Minibinder variants against a DUF488 domain-containing protein

The target was a DUF488 domain-containing protein from Gilvimarinus.

Target sequence: MKPVVAIKRLYDNASPQDGMRILVDRLWPRERKREDLNIDDWQQHAAPSNGLRQCWLRGELTPEAFSHAYRNELNNNPDNLTLLLRHARNGRLTLLSANRDPNQSPLPILRQYLLDTLAEEDRHCQSEPSSPICYGQAAKTKP

Starting binder: PNLTEKQYREIAEAMEDHLKLANESKVFKLSIDERQKLSKKVDKAFDKLAALMKAAGYSLVEILAIVTKQTKEYVDAWRAAHQ

Modelled complex:
């Protein structure tokens, strides 16, 4: 039962294979209405914080420094990722960005973080199946 | 770095202002337009906080480390460490 987390540009054609299509940009795309975008939700708080985003866009950080800071934000704010983790568990999740090249956006970092988190949860549940974390997460929503 | 009393007060106030704004969208159900306007306010609050911290001698790495940990608990601990 391997989670699938994909990355696409917001404006590329949607596919049934995308599953849940979640926009993960801090800012809403300029001059776009929700009904004009083929997305299921906008999870802006899973994107880099406003400050981190500004520093990145201004060229103030190396890619390595940005990645470290963003992973720290994700570590410090796990509740921001709850819905994304649930979507990845329940099927296919496609992370969307308006960035011209989403592989040059923060999305690859987020994708890997989500996959690492899910793998760690799976290892924990395999070694301690009755633990509260496995019961609370798995008993209610896992098939 | 060593902070003057004025620097401490200005930074602490700016931290609290930034935290309040950054959490506002989590507390209220906001329209897309309201969420975008709030994000611009957070940008300005971050710039103010970062400028104060930079003037006090913090590096950009230190500023980002502190801001990414901003919760009520972290702000309280920061204040306690600087009393």
């Amino acid at each position: 039962m391997k989670p699938v987390v994909a990355i696409k540009r917001l404006y590329d054609n949607a596919s049934p294979q995308d599953g849940m299509r979640i926009l993960v940009d801090r800012l809403w795309p300029r001059e776009r209405k929700r009904e004009d975008l083929n997305i299921d939700d906008w999870q802006q708080h899973a994107a880099p914080s406003n400050g981190l985003r500004q520093c990145w866009l201004r060229g103030e950080l190396t890619p390595e420094a940005f990645s470290h800071a963003y992973r720290n934000e994700l570590n410090n704010n796990p509740d921001n990722l709850t819905l994304l983790l649930r979507h990845a568990r329940n099927g296919r999740l496609t992370l969307l960005s308006a960035n011209r090249d989403p592989n040059q956006s923060p999305l690859p970092i987020l994708r890997q973080y989500l996959l690492d988190t899910l793998a760690e949860e799976d290892r924990h549940c395999q070694s301690e199946p009755s633990s509260p974390i496995c019961y609370g997460q798995a008993a209610k929503t896992k098939p | 770095p060593n902070l003057t009393e004025k620097q401490y007060r200005e930074i602490a106030e700016a931290m609290e202002d930034h935290l309040k704004l950054a959490n506002e969208s989590k507390v209220f159900k906001l329209s897309i337009d309201e969420r975008q306007k709030l994000s611009k306010k957070v940008d300005k609050a971050f710039d103010k906080l970062a400028a104060l911290m930079k003037a006090a001698g913090y590096s950009l790495v230190e500023i980002l480390a502190i801001v990414t940990k901003q919760t009520k608990e972290y702000v309280d601990a920061w204040r306690a460490a600087h009393q």

All structures and effects described here were predicted by computation, not measured, and real binding may differ.

Round 1 made the binder replacement p.Ile32Leu, which was predicted to diminish binding relative to the starting design, the first parent. Ile32, in helix 2, had rested against target Trp28, Arg34 and Trp42, whereas the variant could not be placed with confidence. Leucine is just as large but branches differently, so shape may have mattered here.

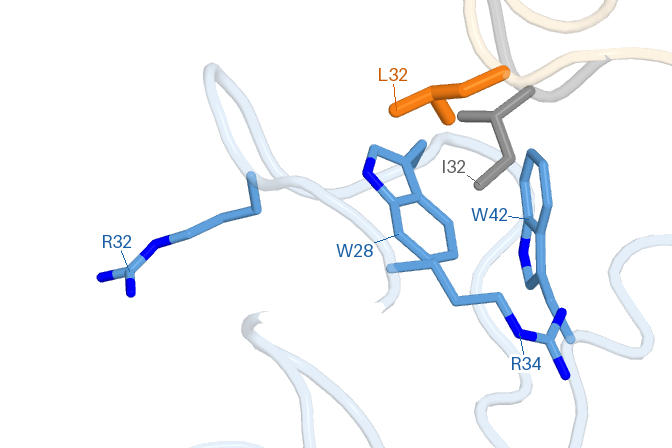
The p.Ile32Leu variant laid onto the parent's pose near target Trp28, Arg34 and Trp42, with the old side chain gray, the new one orange and target residues blue. Each close-up shows one of several predicted models, with close polar atoms joined by dashes; some don't hold up in repeat predictions, and the text doesn't count them.

In round 2, p.Leu64His was predicted to diminish binding. Leu64, in binder helix 3, had nestled among target Leu52, Cys55 and Leu61. No reliable pose emerged with histidine, whose polar ring was probably a poor match for that nonpolar patch.

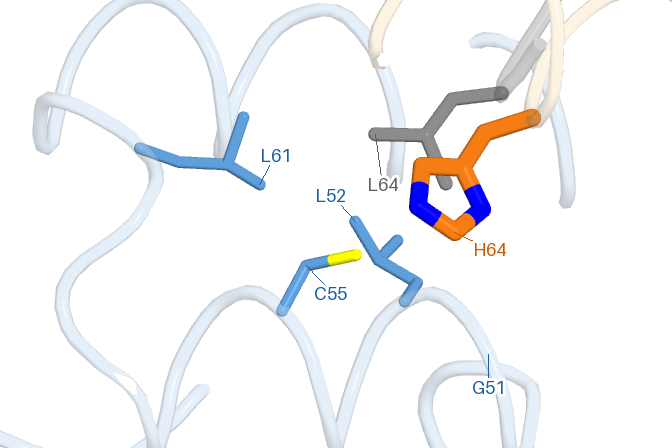
The p.Leu64His variant overlaid on the parent's pose, with target Leu52, Cys55 and Leu61.

Round 3 tried p.Ser25Thr, and predicted binding diminished. Ser25, in binder helix 1, had formed a hydrogen bond with target His45. Threonine keeps the hydroxyl but adds a methyl group that may have been hard to accommodate, although the modelled complex was too uncertain to show this.

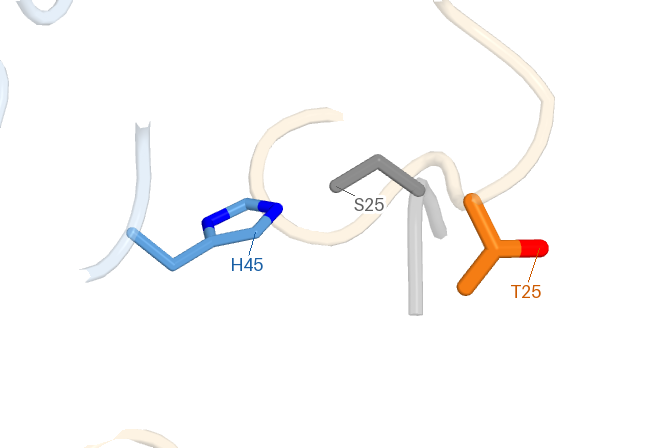
The p.Ser25Thr replacement beside target His45.

The round 4 replacement, p.Lys26Glu, was expected to diminish binding. Lys26 of binder helix 1 had been hydrogen-bonded to target Asn80, and the variant had no dependable placement. Glutamate is shorter, oppositely charged and unable to donate a hydrogen bond, any of which could have contributed.

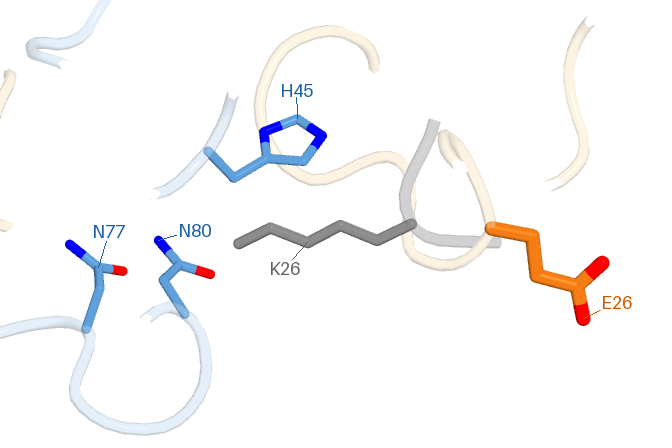
The p.Lys26Glu variant set on the parent's pose, with target His45, Asn77 and Asn80.

Round 5 combined p.Ile32Arg + p.Thr68Val, a pair predicted to diminish binding. Binder Ile32 had lain against target Trp28, Arg34 and Trp42, and Thr68 of binder helix 3 against target Glu73. The new contacts were uncertain. A positive charge near target Arg34 may have been unfavorable, but the effects of the two replacements could not be separated.

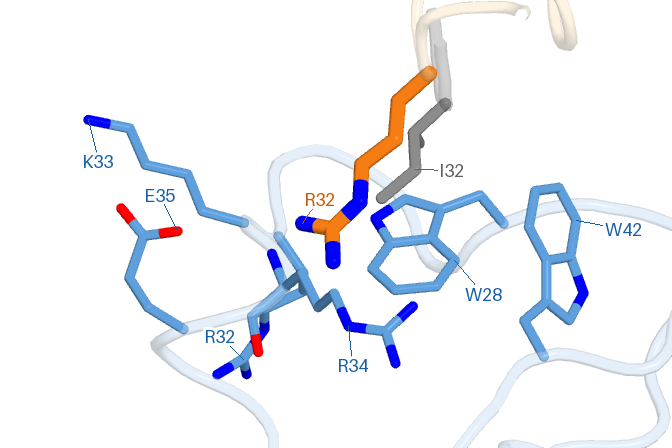
The p.Ile32Arg replacement overlaid on the parent's pose, near target Trp28, Arg34 and Trp42.

With p.Ser39Met in round 6, computed binding diminished. Ser39, in binder helix 2, had made a hydrogen bond to target Gln44 and another, through its backbone, to target Asn50. The variant found no convincing pose, perhaps because methionine lacks the hydroxyl and needs much more room.

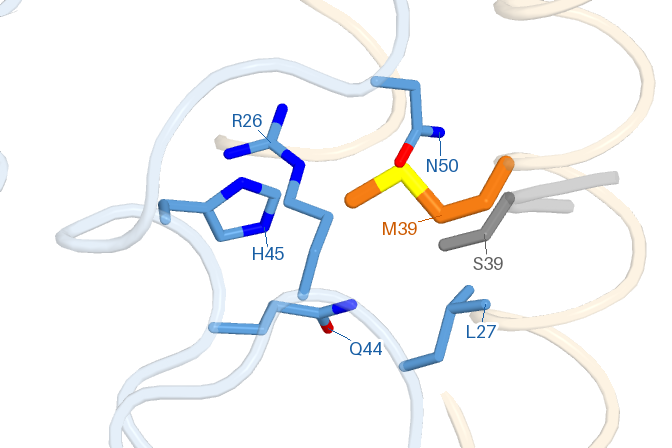
The p.Ser39Met replacement among target Arg26, Leu27, Gln44, His45 and Asn50.

Round 7 introduced p.Leu60Phe + p.Leu64Val and was predicted to diminish binding. In binder helix 3, Leu60 had only grazed target Cys55, Glu60 and Leu61, while Leu64 sat against target Leu52, Cys55 and Leu61. The variant's position was unresolved. Enlarging one side chain and shortening the other may have spoiled the fit, even though both stayed hydrophobic.

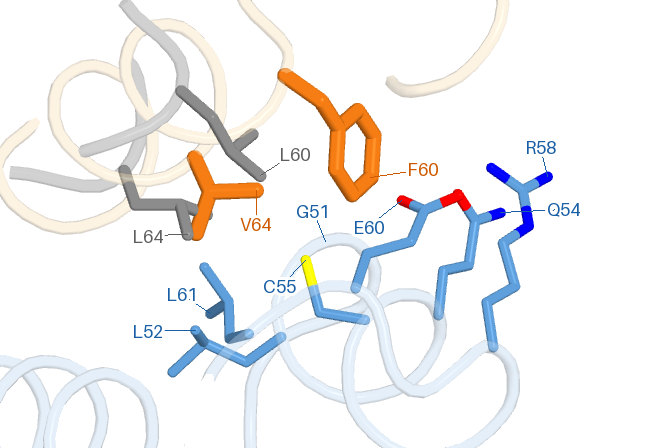
The p.Leu60Phe + p.Leu64Val pair with target Leu52, Cys55, Glu60 and Leu61.

For p.Phe46Leu, in round 8, the prediction was diminished binding. The ring of Phe46, in binder helix 2, had covered target Gly51 and Cys55. Glycine leaves an open surface on a helix, which a broad ring plausibly filled better than leucine could. No trustworthy pose was available to check this.

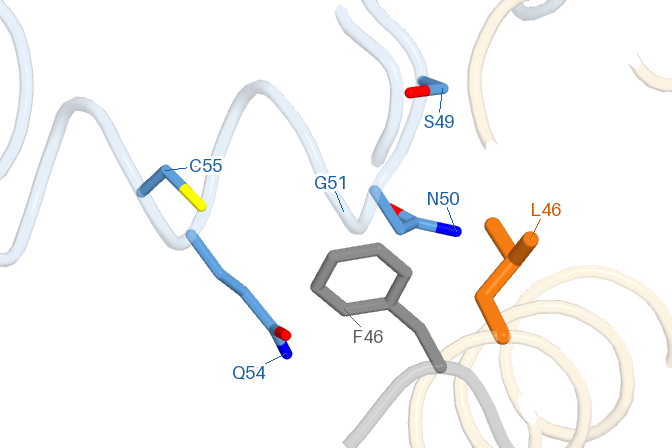
The p.Phe46Leu replacement near target Asn50, Gly51, Gln54 and Cys55.

Round 9 combined p.Glu13Ala + p.Val42Ile, a pair predicted to boost binding greatly. Position 13, in binder helix 1, had no consistent target contact before or after. In helix 2, Ile42 leaned on target Asn50 as valine had. Elsewhere, binder Leu60 settled against target Cys55, binder Lys26 moved its hydrogen bond from target Asn80 to Asn77, and binder Ser25 bonded to target His45 through its backbone instead of its side chain. Binder Arg35 lost its bond to the backbone of target Trp42.

Isoleucine's extra carbon may have improved packing, and alanine may have steadied its helix, but neither was tested alone. Both were carried forward in the new parent.

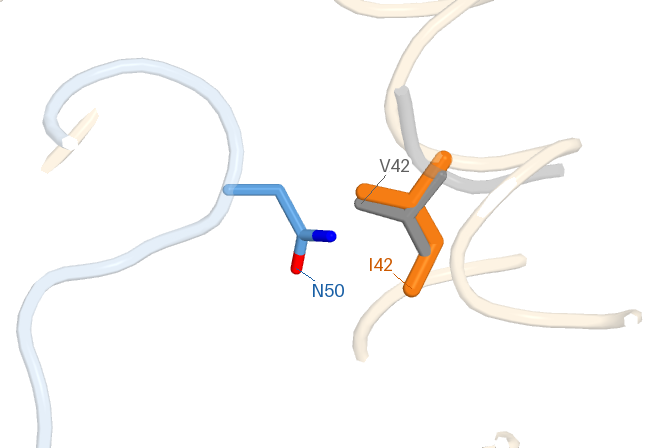
The p.Val42Ile replacement beside target Asn50.

In round 10, p.Ile32Pro + p.Gln36Arg was predicted to diminish binding sharply. In the parent's helix 2, Ile32 had touched target Trp28 and Trp42, while binder Gln36 lay against Trp28 and hydrogen-bonded to its backbone. The variant could not be positioned reliably. Proline may have disturbed the helix, or arginine may have been unable to reproduce glutamine's bond.

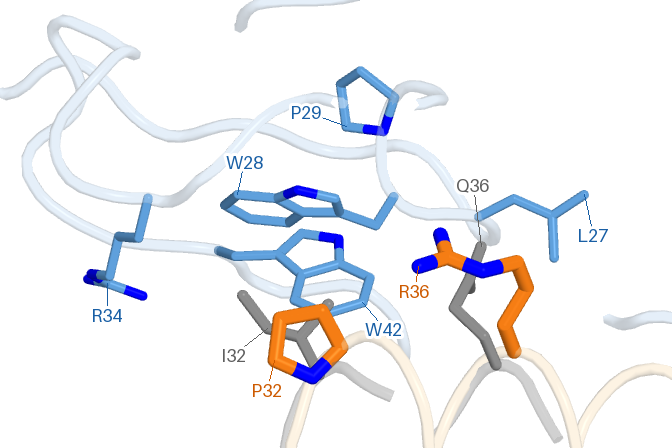
The p.Ile32Pro + p.Gln36Arg pair with target Leu27, Trp28, Arg34 and Trp42.

Round 11 tried p.Arg35Tyr + p.Asp43Leu, which greatly diminished predicted binding. In binder helix 2, Arg35 had rested on target Trp42 and hydrogen-bonded to Gln44, while binder Asp43 bonded to target Asn50 and touched Gln54. No credible pose remained. Leucine's side chain cannot form hydrogen bonds, a likely cost, though tyrosine's share of the loss was unknown.

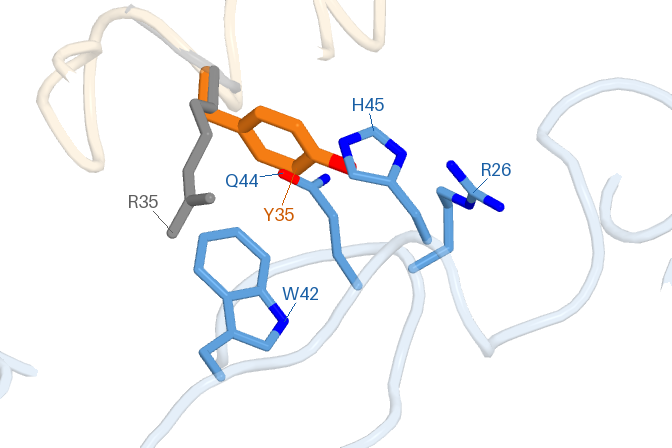
The p.Arg35Tyr replacement laid onto the parent's pose, with target Arg26, Trp42, Gln44 and His45.

The round 12 replacement, p.Ile32Glu, was expected to diminish binding severely. Binder Ile32 had offered a compact hydrocarbon surface to target Trp28 and Trp42. A charged carboxylate probably suited those rings less well, although the variant's own contacts could not be established.

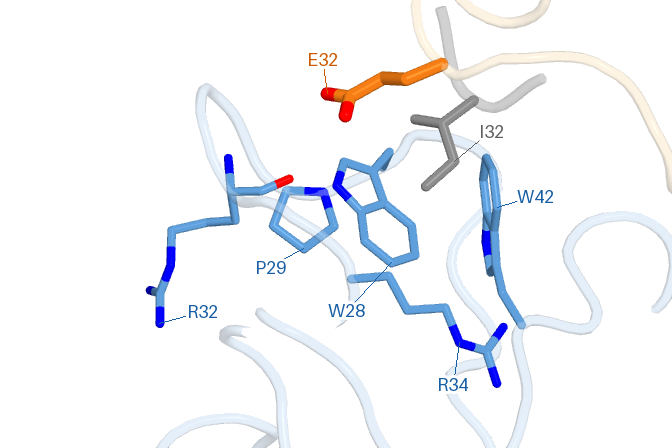
The p.Ile32Glu variant overlaid on the parent's pose, near target Trp28, Arg34 and Trp42.

In round 13, p.Arg35Trp was predicted to boost binding. Binder Arg35 had touched target Trp42 and hydrogen-bonded to Gln44. Tryptophan gave up that bond, but spread across target Arg26, Trp42, Gln44 and His45 and bonded to the backbone of Arg26. Its broad ring and NH donor apparently suited this partly aromatic, partly polar surface. The gain came even though binder Lys26 lost its packing against target His45 and binder Ser39 its hydrogen bond to target Asn50. This variant became the parent.

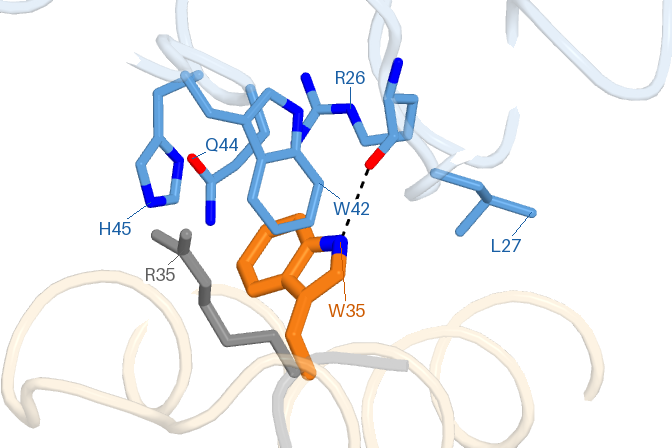
The p.Arg35Trp replacement among target Arg26, Trp42, Gln44 and His45.

Round 14 paired p.Asp43His + p.Thr68Leu, and computed binding diminished steeply. Binder Asp43 had been hydrogen-bonded to target Asn50 and Gln54, and binder Thr68 to target Asn76. The variant's arrangement was uncertain. Both replacements took a small polar partner away from target amides, and either could have caused the decline.

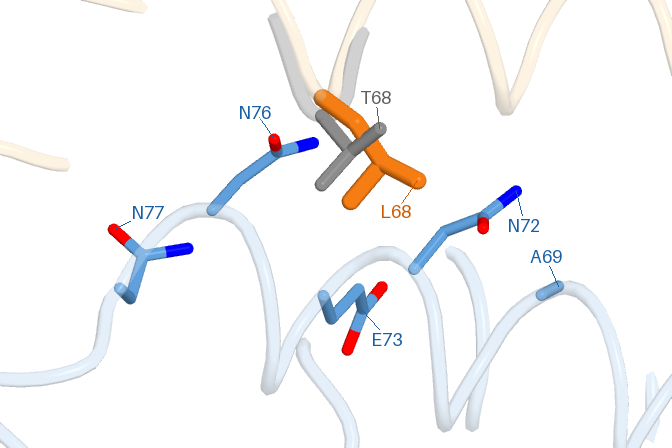
The p.Thr68Leu replacement set on the parent's pose, near target Asn72, Glu73 and Asn76.

With p.Phe46Thr, round 15 was predicted to diminish binding greatly. The binder lost the ring that had covered target Gly51 and Cys55, and no clear pose was found. Together with the earlier leucine result, this suggested that the site needed a large, flat side chain.

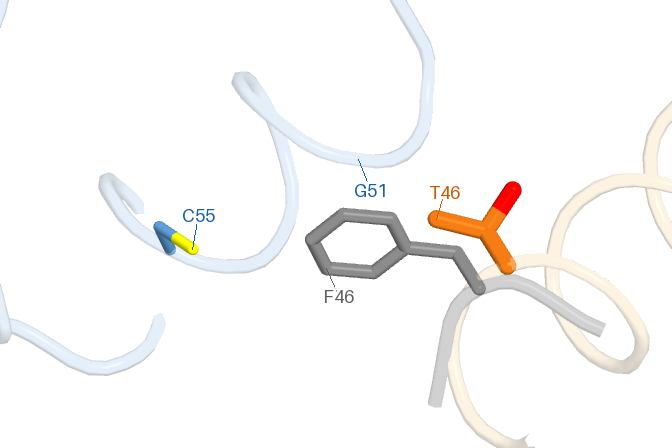
The p.Phe46Thr replacement beside target Gly51 and Cys55.

Round 16 tested p.Ile32Phe, for which the prediction was greatly diminished binding. In this parent, Ile32 rested on target Trp28, while the variant could not be placed securely. Since leucine had also fared worse, hydrophobicity alone seemed insufficient, and isoleucine's compact, branched shape probably counted.

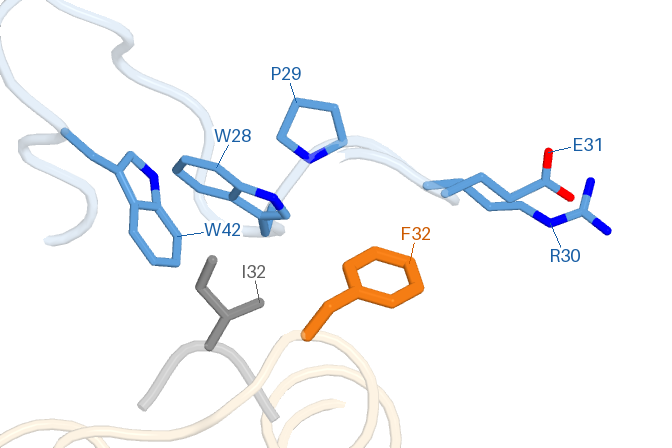
The p.Ile32Phe replacement near target Trp28, Pro29 and Trp42.

In round 17, p.Asp43Tyr was expected to diminish binding by a wide margin. It removed the short carboxylate that had bonded to target Asn50 and Gln54, and left the pose in doubt. Made alone, it showed that binder position 43 was sensitive in itself, plausibly because a bulkier side chain could not keep those bonds.

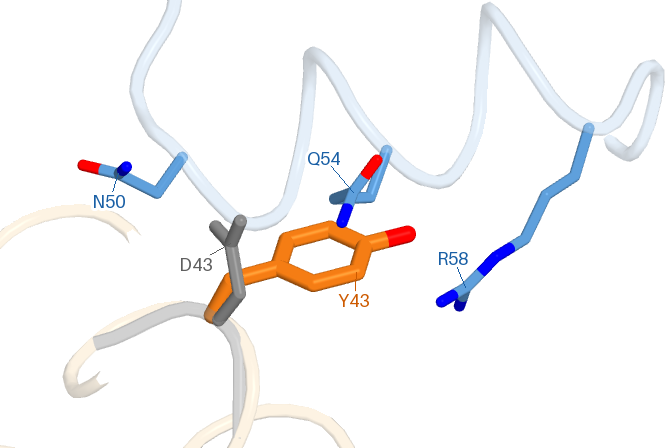
The p.Asp43Tyr variant laid onto the parent's pose, with target Asn50, Gln54 and Arg58.

Round 18 introduced p.Lys26Gln + p.Lys54Arg and left predicted binding essentially unchanged. Binder Lys26 had hydrogen-bonded to target Asn77, whereas glutamine bonded to target His45 and Asn80 and lay against His45. Position 54, in binder helix 2, only brushed target Glu60 with either side chain. One set of polar contacts seemed to substitute for another, and the parent was kept.

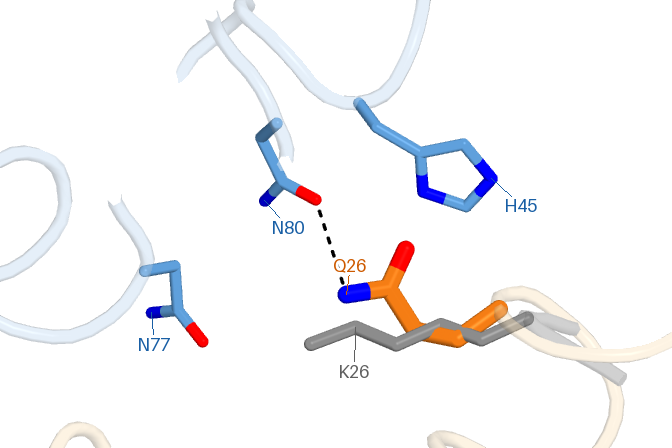
The p.Lys26Gln replacement with target His45, Asn77 and Asn80.

In round 19, p.Ile32Glu + p.Ser39Asp was predicted to diminish binding greatly. Binder Glu32 touched target Trp28 and Trp42, where isoleucine had met Trp28. Binder Ser39 had made only glancing contact with target Leu27 and Asn50, while aspartate formed a salt bridge with target Arg26, pressed against Leu27 and hydrogen-bonded to Asn50 through both backbone and side chain. These added contacts did not explain the loss. Shielding charges from water may have been costly, and p.Ile32Glu had already fared badly alone.

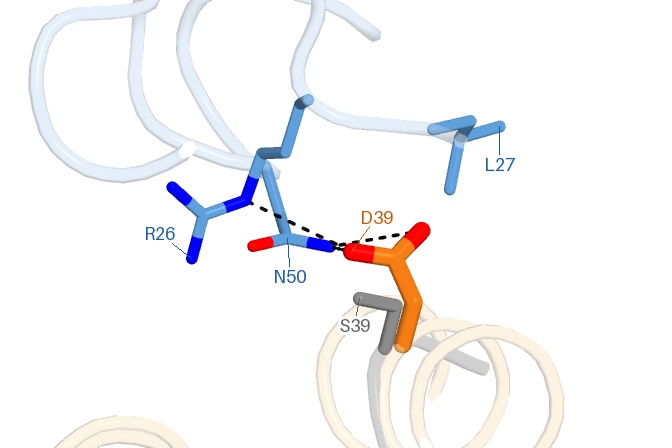
The p.Ser39Asp replacement with target Arg26, Leu27 and Asn50.

The best design overall was the round 13 variant, carrying p.Glu13Ala + p.Arg35Trp + p.Val42Ile. Its interface was modelled with confidence, and the replacements together were predicted to boost binding greatly over the start.

Final binder: PNLTEKQYREIAAAMEDHLKLANESKVFKLSIDEWQKLSKKIDKAFDKLAALMKAAGYSLVEILAIVTKQTKEYVDAWRAAHQ

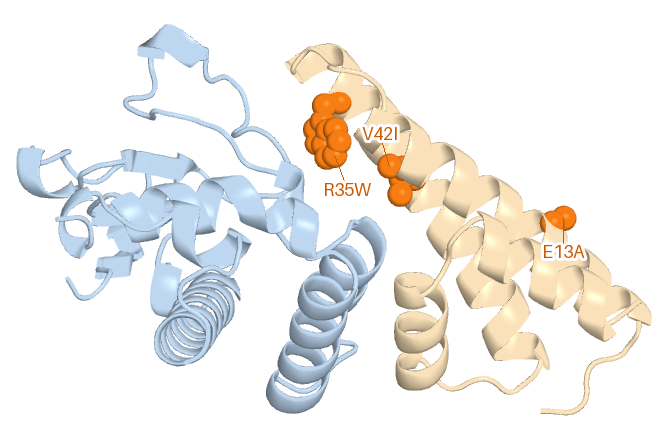
The whole final complex, with the target pale blue, the binder pale orange and the side chains that differ from the start as orange spheres.

The predictions favored an interface centered on binder helix 2. They preferred isoleucine at 32 against target Trp28, tryptophan at 35 across target Arg26, Trp42, Gln44 and His45, and phenylalanine at 46 over target Gly51 and Cys55. Binder Ile42, against target Asn50, was favored jointly with Ala13. From helix 3, leucines at 60 and 64 covered the patch around target Cys55 and Leu61.

Among polar binder residues, the predictions favored Asp43 for bonding to target Asn50 and Gln54, and small serines at 25 and 39, while position 26 accepted lysine or glutamine. The best design also kept Gln36 bonded to the backbone of target Trp28, Asp47 in a salt bridge with target Arg58, and Thr68 bonded to target Asn76, although none of these three was varied alone. The predictions argued against charge or a different shape at 32, bulk at 43, smaller side chains at 46, glutamate at 26 and a polar ring at 64.